# Fitting a Minibinder to a Thioredoxin Family Protein

A phenylalanine sits in a loop of our target, a thioredoxin family protein from Bacteroidota, its aromatic ring sharing the site with several charged side chains. Facing it is an 80-residue minibinder. Every structure and binding outcome here is a computed prediction, with no measurement behind it.

Target sequence: MADMAQGNTQELQVLVFQRNDCSVCHAIEPKLKELFSRYALLQVKWIDVEEIPEMAGRYLVFTVPAVLLLYEGKEQFRLVRNFALSELEQKINKVLQYF

Starting binder: SKLITVKELYKLDDELYAKYVKEGLLPSEKADFLFAKFFYLLRVRAREKGITKEEVAELVPAFKEFLKEFKKFEEALAAQ

Co-folded model of the target and the binder:
Amino acid sequence: MADMAQGNTQELQVLVFQRNDCSVCHAIEPKLKELFSRYALLQVKWIDVEEIPEMAGRYLVFTVPAVLLLYEGKEQFRLVRNFALSELEQKINKVLQYF
Amino acid sequence: SKLITVKELYKLDDELYAKYVKEGLLPSEKADFLFAKFFYLLRVRAREKGITKEEVAELVPAFKEFLKEFKKFEEALAAQ
């Protein structure tokens, strides 16, 4: 069970898409880090869409900031551009009620 | 004619987003989505084949007119 982590699709992953010259991204980043730190099960990956544009294409992320939650590689929800942290927290908690 | 860079397209995206929000052209999630997709596709074109500043200068006003018509369409649906 534990050795499935490297190829494991049972994990909860958060993808945060951002770019360097995005003022909204900078304003929300510390708040996102604080929020995610409260969830031991989340594996958070921060993606710069200018450095890795292929990742934005793979997930059809057209604008930033964007937060995607995946369970076993399957997207459960996304929030883009204009979202409240309370909305994000509520959606994370809804997914986690099944754990 | 001069090619526009991906960084210039990000700058234009930010500037026009703020302007169109102020003008009331992005009143819905779907309008916001269409705006984001438009600029995403411009950046894809810029990376893959290049796109000139002249081509962007023609496409942006056409897209703005589309947004005005889309807004009228959404308002008509809401009035039903």

The binder's second helix lies against that phenylalanine, Phe62, while its first helix meets the target's Arg19, Glu50 and Arg81. Each step makes one mutation in the current lead, the best design so far, and is judged against it.

## Step 1: K37L

Does K37L hurt or help binding to the target?

Prediction: It helps.

Lys37, on the binder's second helix, rests against target Phe62, and leucine keeps that contact. The likely advantage is chemical: leucine offers the ring a branched hydrocarbon surface without bringing along a charge that needs water. K37L is carried forward in the current lead.

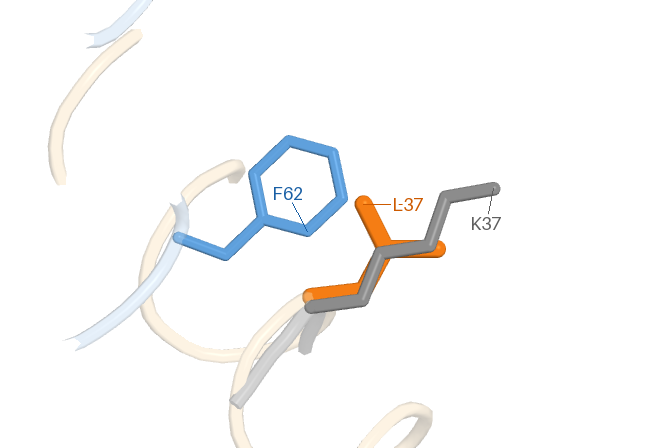
K37L beside target Phe62, with the old side chain in gray, the new one in orange and the target's residue in blue. These views use one predicted model apiece and draw its polar contacts as dashes; the text goes by what most predictions agree on, which may be fewer bonds.

## Step 2: D14E

Would D14E strengthen the binder's grip?

Prediction: No, it weakens the grip.

Asp14, on the binder's first helix, forms a salt bridge with target Arg19. Glutamate has the same charge but finds no stable partner, and binder Arg47 also loses touch with target Pro53. One extra methylene apparently puts the carboxylate out of position. Asp14 stays.

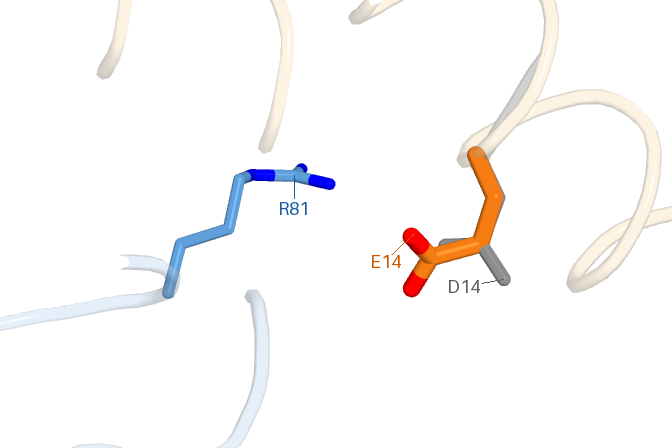
D14E with target Arg81, the old binder laid onto the new pose.

## Step 3: Y17H

Is binding lost with Y17H?

Prediction: Yes, binding declines.

Tyr17, on the binder's first helix, leans on target Arg81 and hydrogen-bonds to target Asn82. With histidine, no reliable arrangement emerges, so we can reason only from the old contacts: the smaller, more polar ring may cover the arginine less well. The current lead stands.

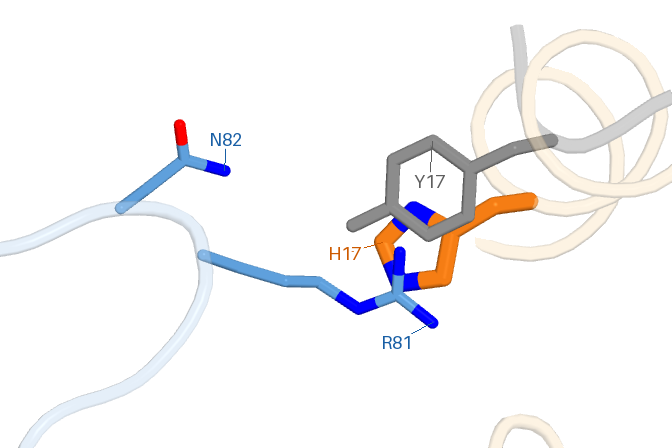
Y17H with target Arg81 and Asn82.

## Step 4: A36E

Does A36E help binding or hurt it?

Prediction: It hurts badly.

Ala36, on the binder's second helix, nestles against target Phe62 and Thr63. The glutamate variant cannot be placed with confidence. A space suited to a methyl group probably has neither room for a longer chain nor enough water for its charge. We keep alanine.

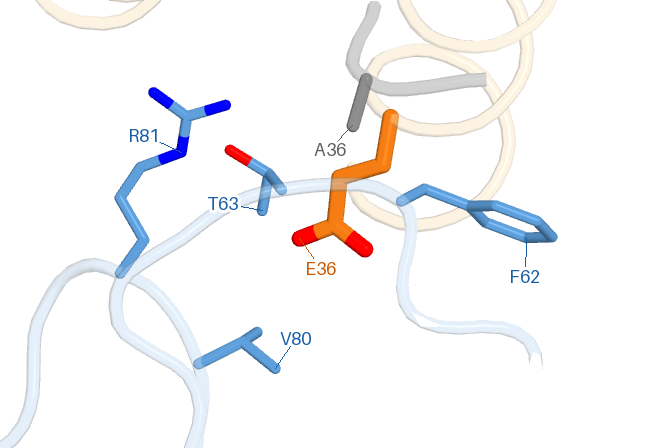
A36E with target Phe62, Thr63, Val80 and Arg81.

## Step 5: Y17F

Would Y17F tighten the binder's hold?

Prediction: No, binding stays roughly where it was.

Phenylalanine is tyrosine without the hydroxyl. The hydrogen bond to target Asn82 disappears, but the ring still lies against target Arg81. Set beside Y17H, this suggests that the six-membered ring does most of the work. With no clear gain, the current lead retains Tyr17.

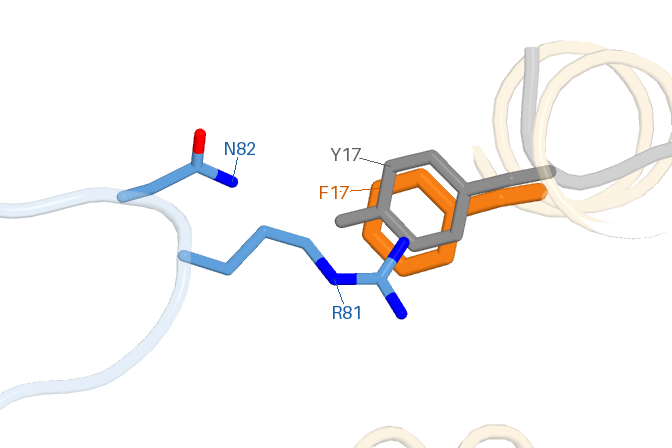
Y17F with target Arg81 and Asn82.

## Step 6: Y10R

Does Y10R cost us binding?

Prediction: Yes, binding falls sharply.

Tyr10, on the binder's first helix, lies against target Arg19 and Glu50. Arginine could in principle pair with the glutamate, yet the variant has no dependable pose. It gives up an aromatic face and may bring positive charge too near Arg19. The mutation is dropped.

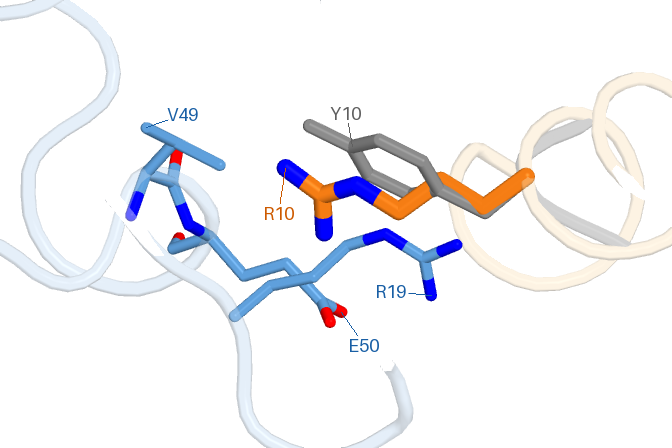
Y10R with target Arg19, Val49 and Glu50, the variant laid onto the earlier design's pose.

## Step 7: R47Q

Does R47Q hurt or help at the interface?

Prediction: It hurts a great deal.

Arg47, on the binder's second helix, rests on target Pro53. Glutamine is shorter and neutral, and how this variant sits is uncertain. Lost reach or lost charge could be responsible, and this mutation cannot separate them. Arg47 remains.

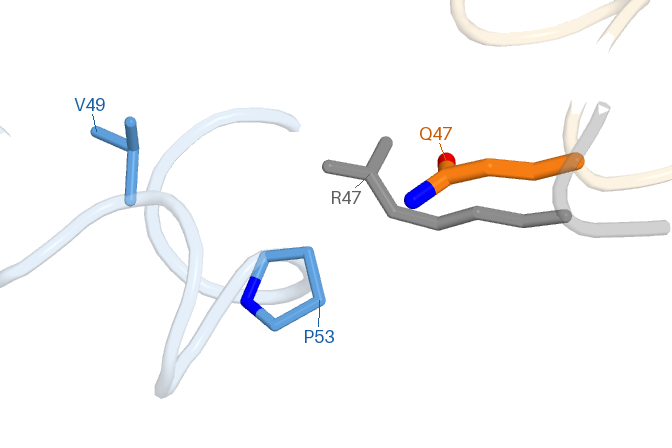
R47Q with target Val49 and Pro53.

## Step 8: R47L

Would R47L give a firmer grip?

Prediction: No, the grip is far weaker.

If binder Arg47 merely supplied hydrocarbon for target Pro53, leucine would be a reasonable substitute. Instead, no convincing complex results. The position seems to need length, charge or a particular shape beyond simple hydrophobicity. The current lead is unchanged.

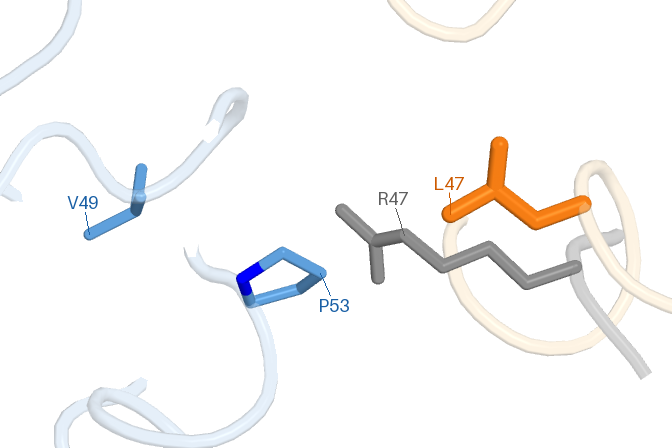
R47L with target Val49 and Pro53.

## Step 9: R47K

Is binding lost with R47K?

Prediction: Yes, it declines steeply.

Lysine preserves the positive charge and much of the length of binder Arg47, but its placement is also unresolved. Charge alone therefore looks insufficient. Arginine's flat guanidinium group may matter, although the contact with target Pro53 does not fully explain so strict a preference. We keep arginine.

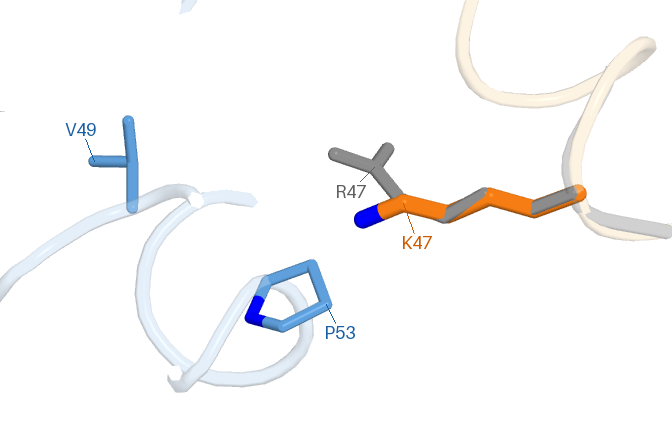
R47K with target Val49 and Pro53, the variant laid onto the earlier design's pose.

## Step 10: Y40S

Does Y40S help or hurt the binder's hold?

Prediction: It hurts severely.

Tyr40, on the binder's second helix, sets its ring against target Phe62. Serine retains a hydroxyl but has no ring, and the variant finds no trustworthy fit. The probable cost is the loss of broad aromatic contact. Tyr40 stays.

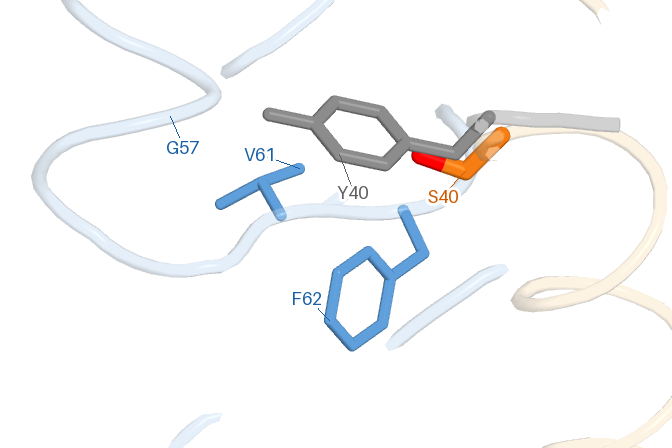
Y40S with target Gly57, Val61 and Phe62.

## Step 11: D14R

Would D14R strengthen binding?

Prediction: No, it weakens it.

The salt bridge from binder Asp14 to target Arg19 gives way to positive charges close together. Other contacts shift too. Binder Tyr10 gains a hydrogen bond to target Glu50, binder Asp32 a salt bridge to target Arg81, and binder Arg47 a salt bridge to Glu50. Meanwhile Arg47 leaves target Pro53, and binder Tyr17 loses its hydrogen bond to target Asn82. The new pairings apparently cannot offset the repulsion and the losses, so we keep Asp14.

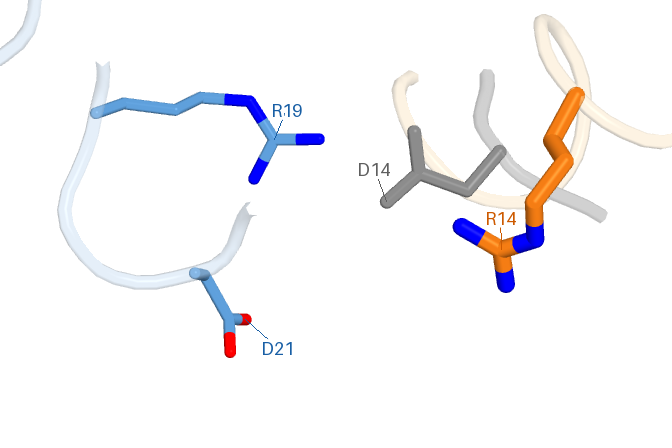
D14R with target Arg19 and Asp21.

## Step 12: D14L

Does binding suffer with D14L?

Prediction: Yes, it declines.

Leucine brings no repelling charge, but it cannot replace binder Asp14's salt bridge to target Arg19, and its modelled position is unreliable. Together, the mutations here suggest a need for both negative charge and short reach. The current lead holds.

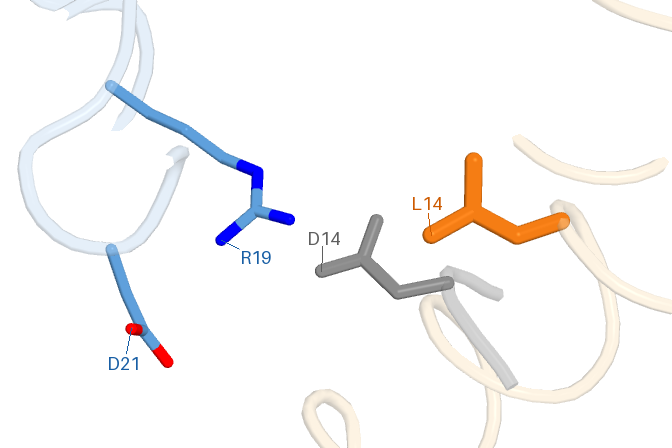
D14L with target Arg19 and Asp21.

## Step 13: A36I

Does A36I hurt binding or help it?

Prediction: It hurts greatly.

Isoleucine is hydrophobic, which might suit target Phe62, but it is much bulkier than binder Ala36. As with glutamate, no well-defined pose emerges. Since charged and nonpolar replacements both fare poorly, crowding against target Phe62 and Thr63 is the simplest inference. Alanine remains.

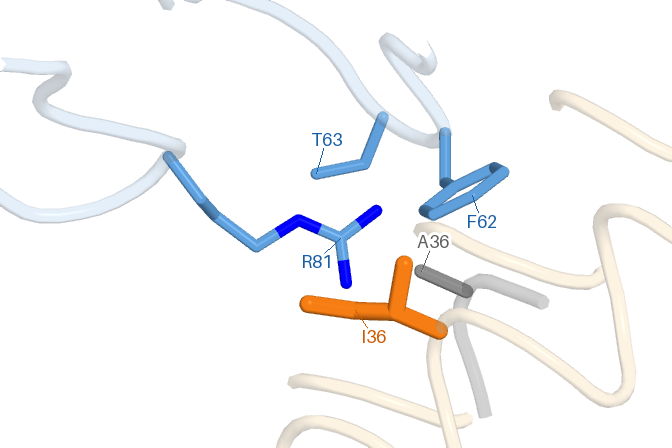
A36I with target Phe62, Thr63 and Arg81.

## Step 14: R43F

Would R43F improve the grip on the target?

Prediction: No, it makes the grip much weaker.

Arg43, on the binder's second helix, hydrogen-bonds to the backbone of target Phe62. A phenylalanine side chain cannot make that bond, and the variant's fit is left in doubt. This position probably serves the loop's polar backbone, for which another ring is a poor partner. Arg43 is retained.

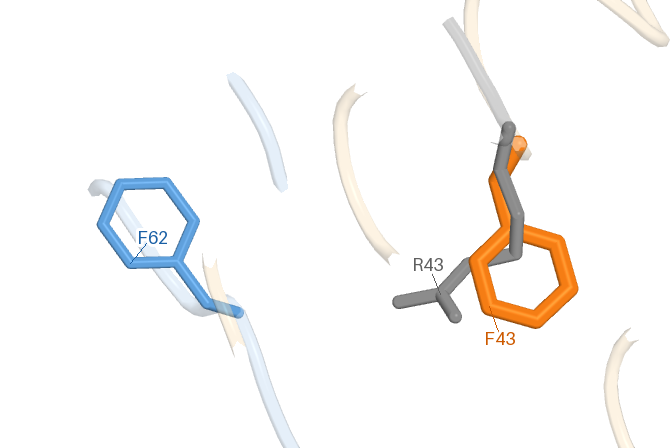
R43F with target Phe62.

## Step 15: D32N

Is binding lost with D32N?

Prediction: No, it is gained.

Asp32, on the binder's second helix, pairs with target Arg81 in the starting design, but has no consistent target contact in the current lead. Neither does Asn32. The difference appears elsewhere, as binder Asp14 gains a salt bridge to Arg81. Removing a competing negative charge may free that arginine to turn toward the first helix, though the evidence is indirect. D32N joins K37L in the current lead.

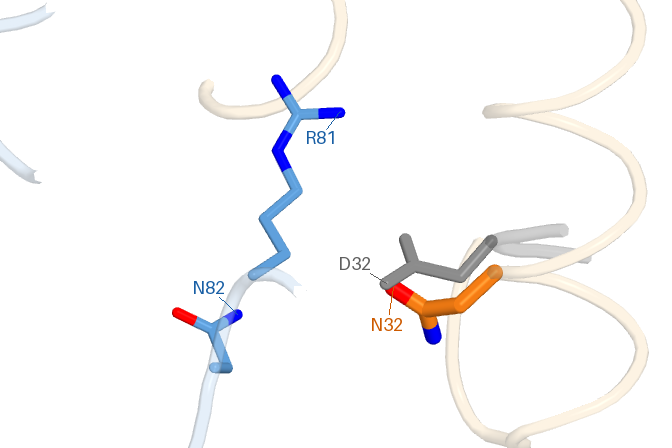
D32N with target Arg81 and Asn82.

## Step 16: Y17K

Does Y17K help or hurt binding?

Prediction: It hurts badly.

Binder Tyr17 touches target Arg81 and Asn82, whereas the lysine variant has no credible placement. Lysine removes the ring and probably sets a positive charge beside Arg81, which would explain a larger setback than with histidine. We keep tyrosine.

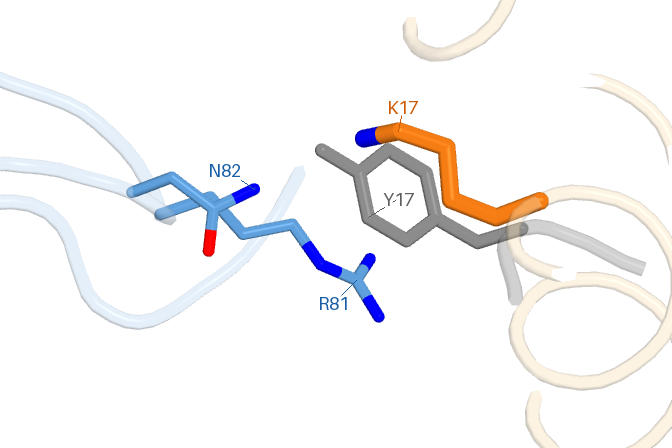
Y17K with target Arg81 and Asn82.

## Step 17: Y10W

Would Y10W strengthen the binder's hold?

Prediction: Yes, it strengthens binding.

Binder Trp10 keeps tyrosine's contacts with target Arg19 and Glu50, and also reaches target Val49 and Val64. Its larger indole likely covers hydrophobic surface that tyrosine leaves open. Read alongside Y10R, this points to a position that rewards aromatic area. The current lead now carries Y10W, D32N and K37L.

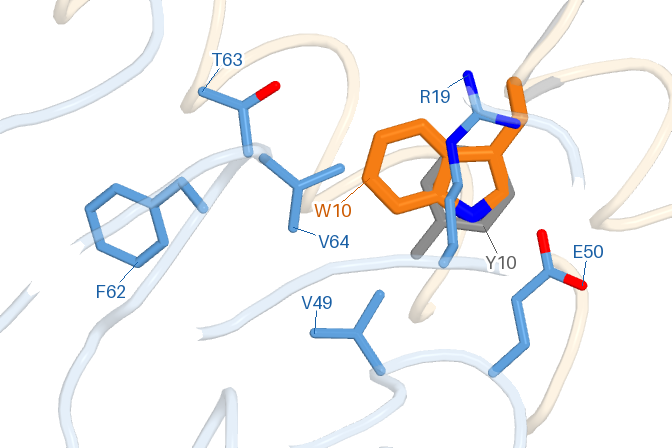
Y10W with target Arg19, Val49, Glu50, Phe62, Thr63 and Val64.

## Step 18: Y40D

Is any binding lost with Y40D?

Prediction: Yes, a great deal.

Where binder Tyr40 meets target Phe62, aspartate makes no lasting contact, and binder Arg47 slips away from target Pro53 as well. Like serine, aspartate is short and polar, so the missing ring is the likely common cause. The mutation is discarded.

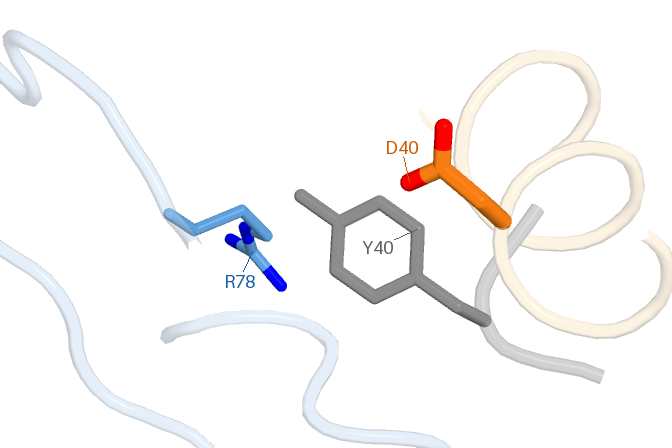
Y40D with target Arg78, the old binder laid onto the new pose.

## The design with Y10W, D32N and K37L

The best design overall combines these three mutations. It is predicted to bind far better than the starting design, and its interface is modelled with confidence.

Final binder: SKLITVKELWKLDDELYAKYVKEGLLPSEKANFLFALFFYLLRVRAREKGITKEEVAELVPAFKEFLKEFKKFEEALAAQ

In this complex, binder Asp13 forms the salt bridge to target Arg81, while binder Asp14 pairs with target Arg19. The pairing of Asp14 with Arg81 seen after D32N is therefore not a fixed feature.

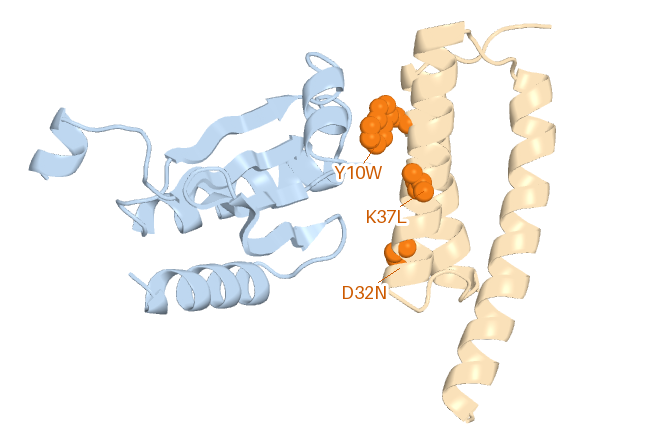
The whole final complex, with the target in pale blue, the binder in pale orange and the side chains changed by Y10W, D32N and K37L as orange spheres.

## What does this target want from a binder?

Around target Phe62, the predictions favor a fitted, largely nonpolar surface on the binder's second helix: small alanine at 36, leucine at 37 and aromatic tyrosine at 40, alongside the untested Phe33. Farther along, they favor arginine at 43 for the target's backbone and arginine at 47 against target Pro53, where even lysine is no substitute. At binder position 32, neutral asparagine is preferred to aspartate.

On the first helix, they favor rings and well-placed charges. That means tryptophan at 10 to reach the target's valines, tyrosine or phenylalanine at 17 against target Arg81, and aspartate at 14 for target Arg19. Binder Lys7 pairs with target Asp21 and Glu50, though its contribution, like that of binder Asp13, is untested.

The predictions argue against bulk at binder position 36, short polar residues at 40, and replacing the arginines at 43 and 47. They also disfavor positive charge at 10, 14 or 17, where the binder faces the target's own arginines.